The binder covered a surface near the C-terminus of a STAS/SEC14 domain-containing protein from Undibacterium, made up of the closing helix, an adjacent strand and the edge of another helix. Charged side chains bordered a patch of aromatic and aliphatic ones there. All structures and binding outcomes described here were predicted from models of the complex, not measured.

The target, possibly one domain of the full protein, had this sequence: MKTVKNSTVQHAQGAFKQHGRVDMALRGKTISVQACGPFNLELMNALVALEGEFLSSHVGQGPFTEIVEFSGSVLASPEVMVGHAELLKMLKGAGLAHKATAYVIPAHLEGLAFMRPVAIKNYSALDWPFAIFDNLDEANLWIRDFA

The starting binder was this antibody Fv: VH: QVQLQESGPGLVKPSETLSLTCTVSGGSISSRRYWWGWIRQPPGKGLEWIGSINHNGNTDYNPSLKSRVTISVDTSKNQFSLKMNSMTAADTAVYYCARTDRFARIDGTPKLFNDLDYWGQGTLVTVSS VL: QSALTQPPSVSGAPGQRVAISCTGSSAKLFKSNKAHWYQQLPRTAPKLLIYGSDKRPSGVPDRFSGSQSGTSASLVITGLQPEDEADYFCQSYISSLYAQVFGTGTKVTVL

Folding the sequences together gives this model.
């Protein structure tokens, strides 16, 4: 199975004005995302562009499942979380919502206490199956149940 | 209350294929929460998990049996089924179907459990010439 | 064959405490995976007794308790009763094989 990789770094002029980094790859029917925080608005704008490019290059190959592995920090400004909720709404309305999304957030990662309730709210508002895990192995098993 | 009932022949000739069906009542096999499993127990011996299936048709099989086992699901009939090829006398056992509770939440985090919370009453299958 | 080994039998008098061990072939199996326990009365289907290492389903008396560590899981019966005479099985999961596994089983005899 070929891995296709995209990165928010590719979408930013002067890439080091962003805080953090997001990389995407397709592994079979699962989108594998590496998200290194903290997350600012410039990174969110790059993520919107990255998501659009990634899904456009894979038209007709969905629906997908998604695993997002976090590192560094999961601190995000309120504006970033609002922007992420808007991205999810746009994807859902376009028929591009994933079958399920799993976050993998190490238990001690900075910002988890805020991220958890906000992320759960944003996905549940769209009836988008979602869960947060502290290890990749269980996230993979959970995602596999949606294949 | 969920109930599971095995059905199928009680006698199978050596080398032939066993076919069993489990009918689920009092609950829906279409639920994403549960997997549906087959377990066998030779007389006087222990329990052996054969395999499990979810509502989408995803399967897991005991590696020692995988080459001759097929599990299928029919959500419209609320049933799942077992086929086991090349039966021998060593396959004589009581066959159970059971519901698997796949994940439980601990502090909002799903953890894999795979406990078997409801069992059928079992059906004896004898392999005899 | 079994990745989970139990003693073949244990016995105790009414009122006594008995314990049943369940030992994984890997010393670390129970760090990642939960143990569950089943009681099988004579000529009946198994019944879930303990799940998630230490949780009791509704209707299971509190004299049944479970625990686990990275090396083993344990089922303890306090205040042993004649009706506890049964076979007991542990069960868990081997993630690398995508496989559920039962222990070898333990017969509890009430003297």
């Amino acid at each position: 199975m070929k891995t296709v990789k995209n990165s928010t770094v590719q979408h930013a002029q002067g890439a080091f004005k962003q805080h953090g980094r997001v990389d995407m790859a397709l592994r079979g029917k699962t989108i594998s995302v590496q998200a290194c925080g903290p997350f600012n608005l410039e990174l969110m704008n790059a993520l919107v562009a990255l998501e659009g490019e990634f899904l456009s290059s894979h038209v007709g190959q969905g629906p997908f499942t998604e695993i997002v592995e976090f590192s560094g920090s999961v601190l995000a400004s309120p504006e970033v979380m609002v922007g992420h909720a808007e991205l999810l709404k746009m994807l859902k309305g376009a028929g591009l919502a994933h079958k399920a999304t799993a976050y993998v957030i190490p238990a001690h990662l900075e910002g988890l206490a805020f991220m958890r309730p906000v992320a759960i709210k944003n996905y549940s508002a769209l009836d988008w199956p979602f869960a947060i895990f502290d290890n990749l192995d269980e996230a993979n098993l959970w995602i596999r149940d949606f294949a | 209350q969920v109930q599971l009932q095995e059905s199928g022949p009680g006698l199978v000739k050596p080398s032939e294929t066993l076919s069993l069906t489990c009918t689920v009542s009092g609950g829906s096999i279409s639920s994403r929460r549960y997997w549906w499993g087959w377990i066998r127990q030779p007389p006087g011996k222990g329990l052996e998990w054969i395999g499990s299936i979810n509502h989408n048709g995803n399967t897991d099989y005991n590696p020692s049996l995988k080459s001759r086992v097929t599990i299928s699901v029919d959500t419209s009939k609320n049933q799942f089924s077992l086929k086991m090829n090349s039966m021998t006398a060593a396959d004589t056992a009581v066959y159970y179907c059971a519901r698997t509770d796949r994940f439980a939440r601990i502090d909002g985090t799903p953890k894999l459990f795979n406990d078997l919370d409801y069992w059928g009453q079992g059906t004896l299958v004898t392999v005899s010439s | 064959q079994s990745a989970l080994t139990q003693p073949p039998s244990v016995s105790g008098a009414p009122g006594q405490r008995v314990a049943i061990s369940c030992t994984g072939s890997s010393a670390k199996l129970f760090k990642s995976n939960k143990a569950h326990w089943y009681q099988q009365l004579p000529r009946t289907a198994p019944k879930l007794l303990i799940y998630g290492s230490d949780k009791r389903p509704s209707g299971v008396p509190d004299r049944f308790s479970g625990s686990q560590s990275g090396t083993s899981a344990s089922l303890v019966i306090t205040g042993l009763q004649p009706e506890d005479e049964a076979d007991y099985f542990c069960q868990s999961y081997i993630s690398s094989l995508y496989a559920q596994v039962f222990g070898t089983g333990t017969k509890v005899t009430v003297l």

Residues were numbered sequentially along each chain, not by an antibody scheme. Initially, heavy-chain CDR-H3 lay against target Ala131, Phe133 and Trp142, while CDR-H1, CDR-H2 and light-chain CDR-L3 met the closing helix. Each trial was compared with the current lead, at first the starting design.

Upon substitution of heavy-chain asparagine 54 to serine in CDR-H2, the complex was predicted to form about as readily. Asn54 had hydrogen-bonded to the backbone of target Asp145, whereas the shorter serine held no lasting contact. Heavy-chain Asn56 gained a bond to the backbone of target Ala147 and heavy-chain Pro110 settled against target Trp142, perhaps compensating. The substitution was not retained.

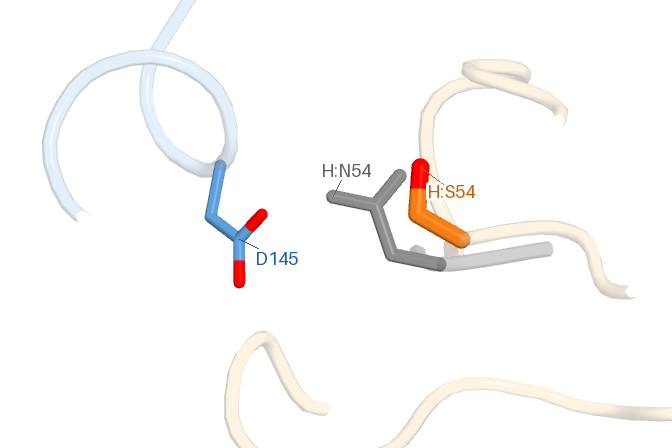
Heavy-chain asparagine 54 to serine beside target Asp145, with the old side chain gray, the new one orange and target residues blue. The close-ups each come from a single predicted structure, whose polar contacts are dashed; the text follows the consensus of the predictions, so the two can differ.

Changing heavy-chain aspartate 60 to arginine in CDR-H2 pushed predicted binding sharply downward. Asp60 had formed a salt bridge with target Arg144, and the variant could not be placed reliably on the target. The charge reversal probably replaced attraction with repulsion. The starting design remained the current lead.

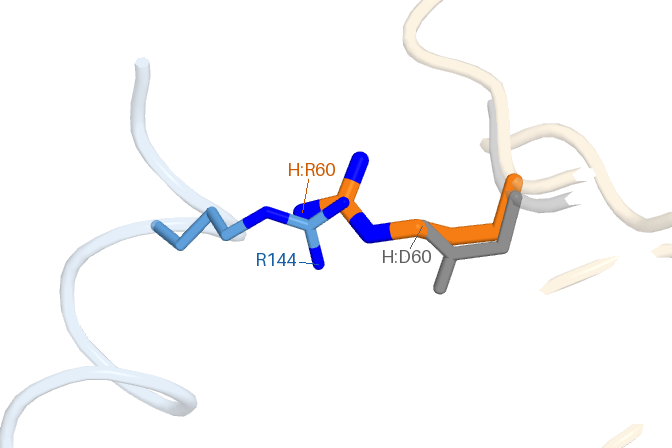
Heavy-chain aspartate 60 to arginine, laid onto the earlier design's pose, with target Arg144.

When it came to heavy-chain arginine 102 to lysine, aspartate 107 to glutamate and lysine 111 to arginine, all in CDR-H3, predicted binding got much worse. Arg102 had paired with target Asp145 despite the nearby positive Arg144, Lys111 had bridged target Asp134 and Glu138, and Asp107 had only grazed target Arg116. No dependable binding arrangement emerged, and the set was discarded. Every charge was conserved, so side-chain length and shape evidently mattered somewhere among them.

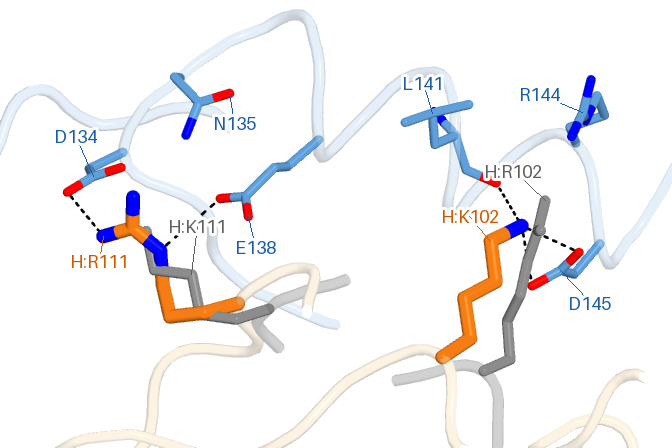
Heavy-chain arginine 102 to lysine and lysine 111 to arginine, with target Asp134, Asn135, Glu138, Leu141, Arg144 and Asp145.

Substituting heavy-chain arginine 102 to histidine and threonine 109 to isoleucine made predicted binding far weaker. Histidine, shorter and mostly neutral, was unlikely to preserve the salt bridge to target Asp145. Thr109 had rested on target Phe133 and hydrogen-bonded to Arg116, and isoleucine lacks its hydroxyl. Either loss could have contributed, but the modelled placement was too uncertain to tell. Neither substitution was kept.

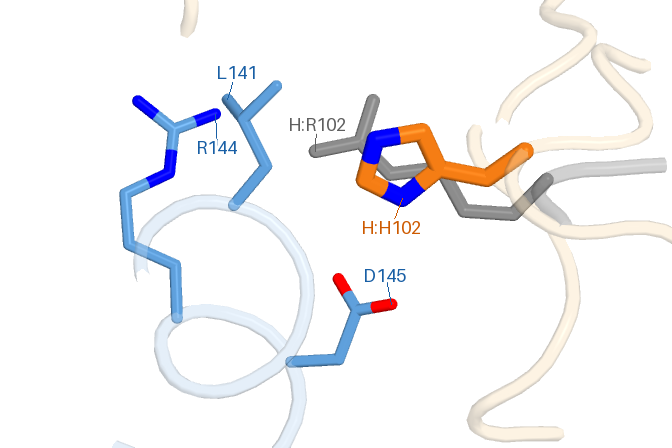
Heavy-chain arginine 102 to histidine, with target Leu141, Arg144 and Asp145.

Introduced together, heavy-chain tryptophan 35 to phenylalanine and light-chain tyrosine 98 to tryptophan were a major setback for predicted binding. Trp35, in CDR-H1, had lain against target Asp145 and hydrogen-bonded to it, which a phenylalanine side chain cannot do. Tyr98, in CDR-L3, had covered target Leu141 and Arg144, where a larger ring may have fitted poorly. The variant had no trustworthy docked position and was dropped.

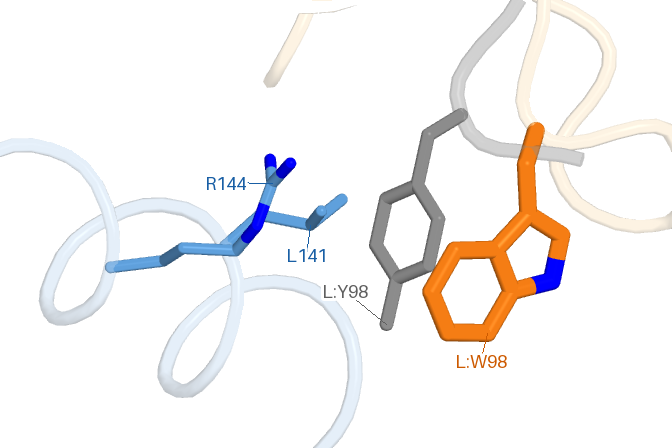
Light-chain tyrosine 98 to tryptophan, laid onto the earlier design's pose, with target Leu141 and Arg144.

Upon substitution of heavy-chain asparagine 58 to serine and leucine 112 to threonine, the modelled complex formed far less readily. Asn58, in CDR-H2, had only skimmed target Arg144, Asp145 and Ala147. Leu112, in CDR-H3, had hydrogen-bonded to target Glu138 through its backbone, as threonine also could. These contacts did not explain the loss, and no reliable structure was obtained, although reduced hydrophobic bulk at 112 was a plausible cause. The current lead stood.

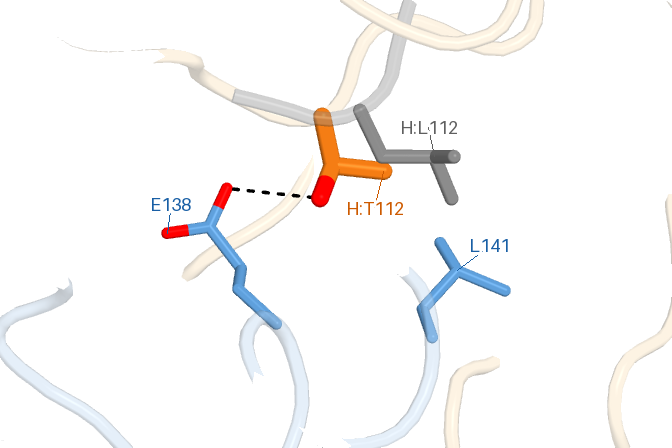
Heavy-chain leucine 112 to threonine, with target Glu138 and Leu141.

Changing heavy-chain asparagine 58 to isoleucine, phenylalanine 103 to tyrosine and aspartate 107 to asparagine pushed predicted binding upward. Ile58 made nonpolar contact with target Ala147. Tyr103 kept the ring contact with target Trp142 and also reached Asp145, forming a hydrogen bond that its new hydroxyl could account for. Asn107 remained marginal to target Arg116.

Elsewhere in the heavy chain, the Thr59 backbone bonded to target Arg144, Thr109 bonded to the backbone of target Ile132, and Pro110 met target Trp142. Lys111 lost its bridge to target Asp134, and Leu112 its bond to target Glu138. No substitution could be credited alone, and all three entered the current lead.

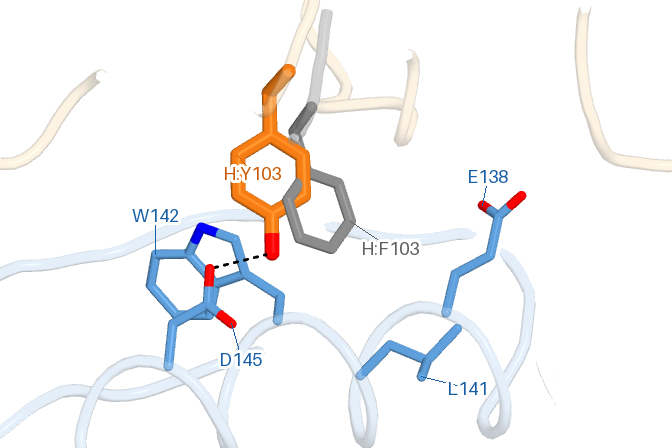
Heavy-chain phenylalanine 103 to tyrosine, with target Glu138, Leu141, Trp142 and Asp145.

With heavy-chain arginine 32 to lysine and isoleucine 58 to phenylalanine, predicted binding got much worse. Arg32, in CDR-H1, had leaned on target Phe146, but lysine found no stable partner. Phe58 lay against target Asp145 instead of Ala147, and the bond from the heavy-chain Thr59 backbone to target Arg144 disappeared. The bulky ring may have displaced CDR-H2. The pair was rejected.

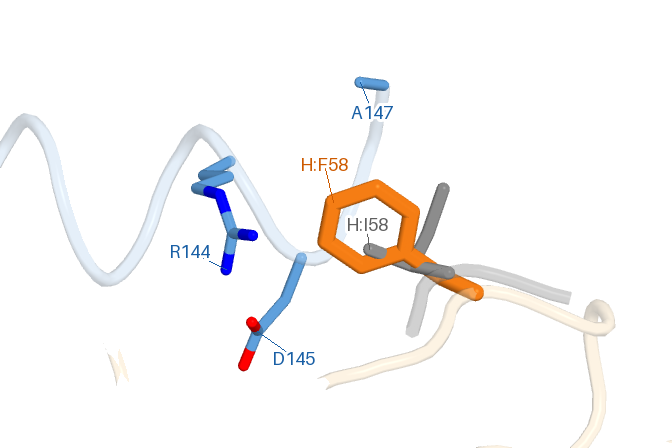
Heavy-chain isoleucine 58 to phenylalanine, with target Arg144, Asp145 and Ala147.

Substituting heavy-chain proline 110 to alanine made predicted binding stronger. Proline had contacted target Ala131, Phe133 and Trp142. Alanine retained only Phe133 of these, but formed a backbone-to-backbone hydrogen bond with Ile132 in the target strand. Proline has no amide hydrogen to donate, so replacing it probably allowed CDR-H3 to pair with the strand edge.

Heavy-chain Asn56 gained a bond to the backbone of target Asp145. Heavy-chain Tyr103 exchanged its bond to Asp145 for one to the Trp142 backbone and touched Phe133, while heavy-chain Ile58 and Thr59 loosened their hold on the target. Ala110 was carried forward.

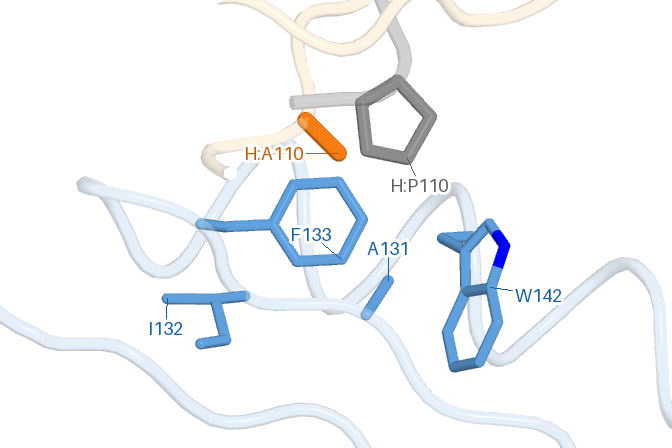
Heavy-chain proline 110 to alanine, with target Ala131, Ile132, Phe133 and Trp142.

Introduced into this lead, heavy-chain threonine 59 to valine, arginine 102 to tyrosine and alanine 110 to serine were a severe setback for predicted binding. Thr59 had by then been peripheral to target Arg144, and serine could in principle keep the backbone bond to target Ile132. Tyrosine, however, could not form a salt bridge with target Asp145. That made position 102 the likeliest cause, though it was not isolated and the complex could not be modelled with confidence. None was adopted.

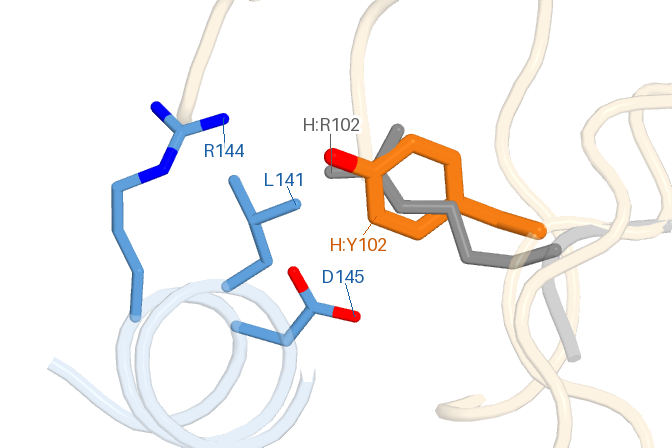
Heavy-chain arginine 102 to tyrosine, laid onto the earlier design's pose, with target Leu141, Arg144 and Asp145.

Upon substitution of light-chain serine 95 to glycine in CDR-L3, the complex was expected to form about as readily. Both residues merely brushed target Leu141, suggesting that the serine side chain contributed little. Heavy-chain Arg32 picked up contact with target Phe146 without evident benefit, and the current lead was unchanged.

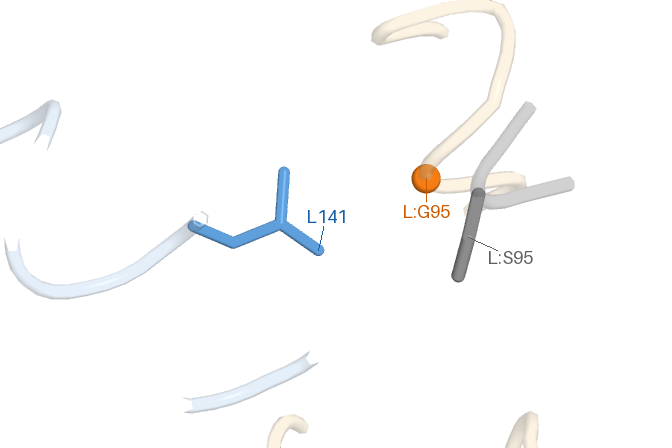
Light-chain serine 95 to glycine, with target Leu141.

Changing heavy-chain asparagine 54 to lysine and isoleucine 58 to glutamine pushed predicted binding downward. Lys54 lay against target Asp145 without forming a salt bridge, and both the Asn54 and heavy-chain Asn56 bonds to that residue's backbone were lost. Gln58 bonded to the backbone of target Arg144, which isoleucine had only grazed. The longer polar side chains apparently suited the helix end less well, and they were not kept.

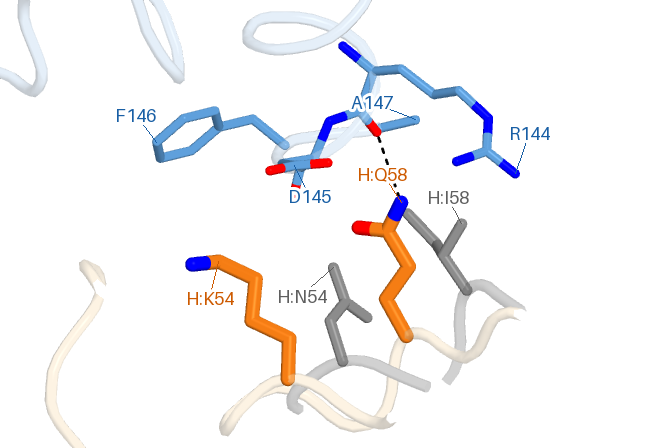
Heavy-chain isoleucine 58 to glutamine and asparagine 54 to lysine, with target Arg144, Asp145, Phe146 and Ala147.

When it came to heavy-chain leucine 112 to isoleucine and light-chain tyrosine 93 to phenylalanine, predicted binding got better. In the current lead, Leu112 had touched target Glu138 and bonded to it through the backbone. Ile112 preserved this and also reached target Phe133 and Leu141. Phe93, in CDR-L3, sat firmly against Leu141, which tyrosine had scarcely met.

Heavy-chain Arg102 also gained contact with Leu141 and heavy-chain Arg32 with target Phe146, while heavy-chain Tyr103 lost its Phe133 contact and its bond to Trp142. Fuller burial of the hydrophobic patch probably explained the gain. Both substitutions joined the current lead, their separate effects unresolved.

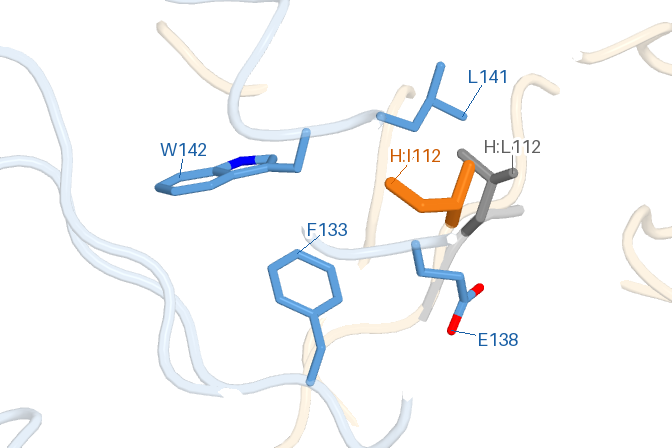
Heavy-chain leucine 112 to isoleucine, with target Phe133, Glu138, Leu141 and Trp142.

Substituting heavy-chain isoleucine 112 to lysine and light-chain tyrosine 98 to arginine made predicted binding far weaker. No credible placement was found. Although target Glu138 was nearby, lysine would have brought a charge into the site against Phe133 and Leu141. Arg98 would have replaced an aromatic cover on target Leu141 and Arg144 with a charge likely to repel the latter. Both were discarded.

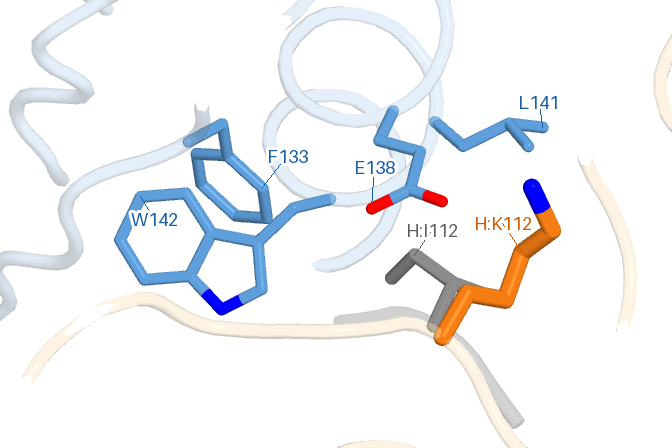
Heavy-chain isoleucine 112 to lysine, with target Phe133, Glu138, Leu141 and Trp142.

Introduced together, heavy-chain arginine 32 to leucine and asparagine 56 to methionine were roughly neutral for predicted binding. Leu32 gave up a salt bridge with target Asp127 and contacts with Pro129 and Phe146. Met56 lost the bond to the backbone of target Asp145, and heavy-chain Trp35 and Asn54 also lost their Asp145 interactions.

New heavy-chain contacts may have compensated: Ile58 met target Arg144, Tyr103 bonded to Asp145 and Lys111 bridged Glu138. The tolerance at position 32 suggested that Phe58 had been the more damaging half of its earlier pairing with Lys32. The current lead was retained.

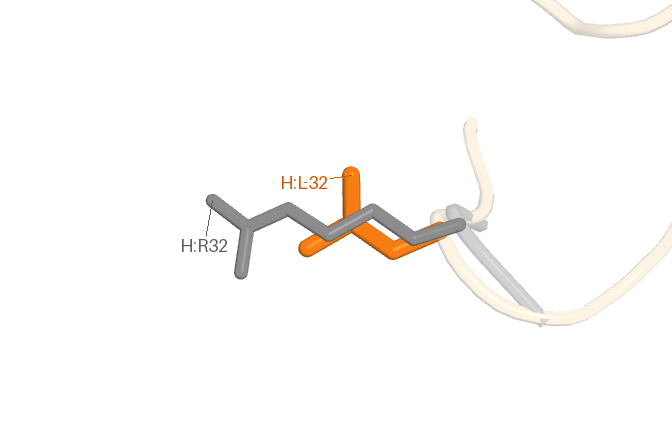
Heavy-chain arginine 32 to leucine, with the old binder laid onto the new pose and no target residue close enough to be drawn.

The best design overall carried heavy-chain Ile58, Tyr103, Asn107, Ala110 and Ile112 with light-chain Phe93. It was predicted to bind far better than the starting design, through a confidently modelled interface.

Its sequence was: VH: QVQLQESGPGLVKPSETLSLTCTVSGGSISSRRYWWGWIRQPPGKGLEWIGSINHNGITDYNPSLKSRVTISVDTSKNQFSLKMNSMTAADTAVYYCARTDRYARINGTAKIFNDLDYWGQGTLVTVSS VL: QSALTQPPSVSGAPGQRVAISCTGSSAKLFKSNKAHWYQQLPRTAPKLLIYGSDKRPSGVPDRFSGSQSGTSASLVITGLQPEDEADYFCQSFISSLYAQVFGTGTKVTVL

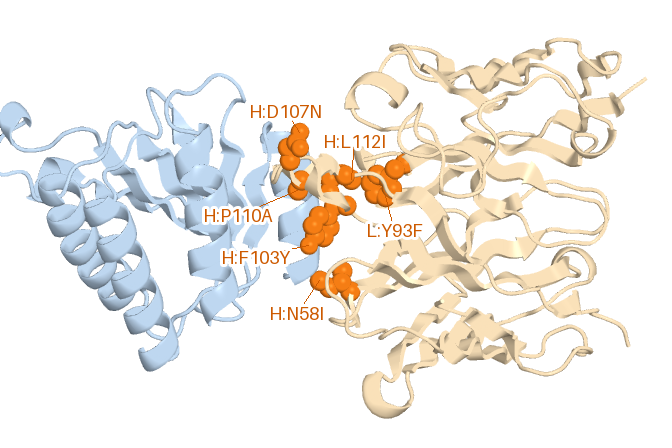
The whole final complex, with the target pale blue, the binder pale orange and side chains that differ from the start as orange spheres.

On this target, the predictions favored nonpolar cover over Phe133, Leu141 and Trp142, supplied by heavy-chain Ile112 and Tyr103 and light-chain Phe93 and Tyr98. They also favored a small residue with a free backbone amide at heavy-chain 110, opposite target Ile132. Around this core, the preferred heavy chain placed Asp60 against target Arg144, Arg102 against Asp145, Lys111 near Asp134 and Glu138, Thr109 at Arg116, and a moderately sized aliphatic residue at 58 beside the C-terminus. Heavy-chain 32, 54 and 56 and light-chain 95 tolerated some change.

The clearest feature to avoid was a positive charge at heavy-chain 60, facing target Arg144. Replacing heavy-chain Arg102 or light-chain Tyr98, or placing a polar residue at heavy-chain 112 or an aromatic one at heavy-chain 58, was also disfavored, though each was tested only alongside other substitutions.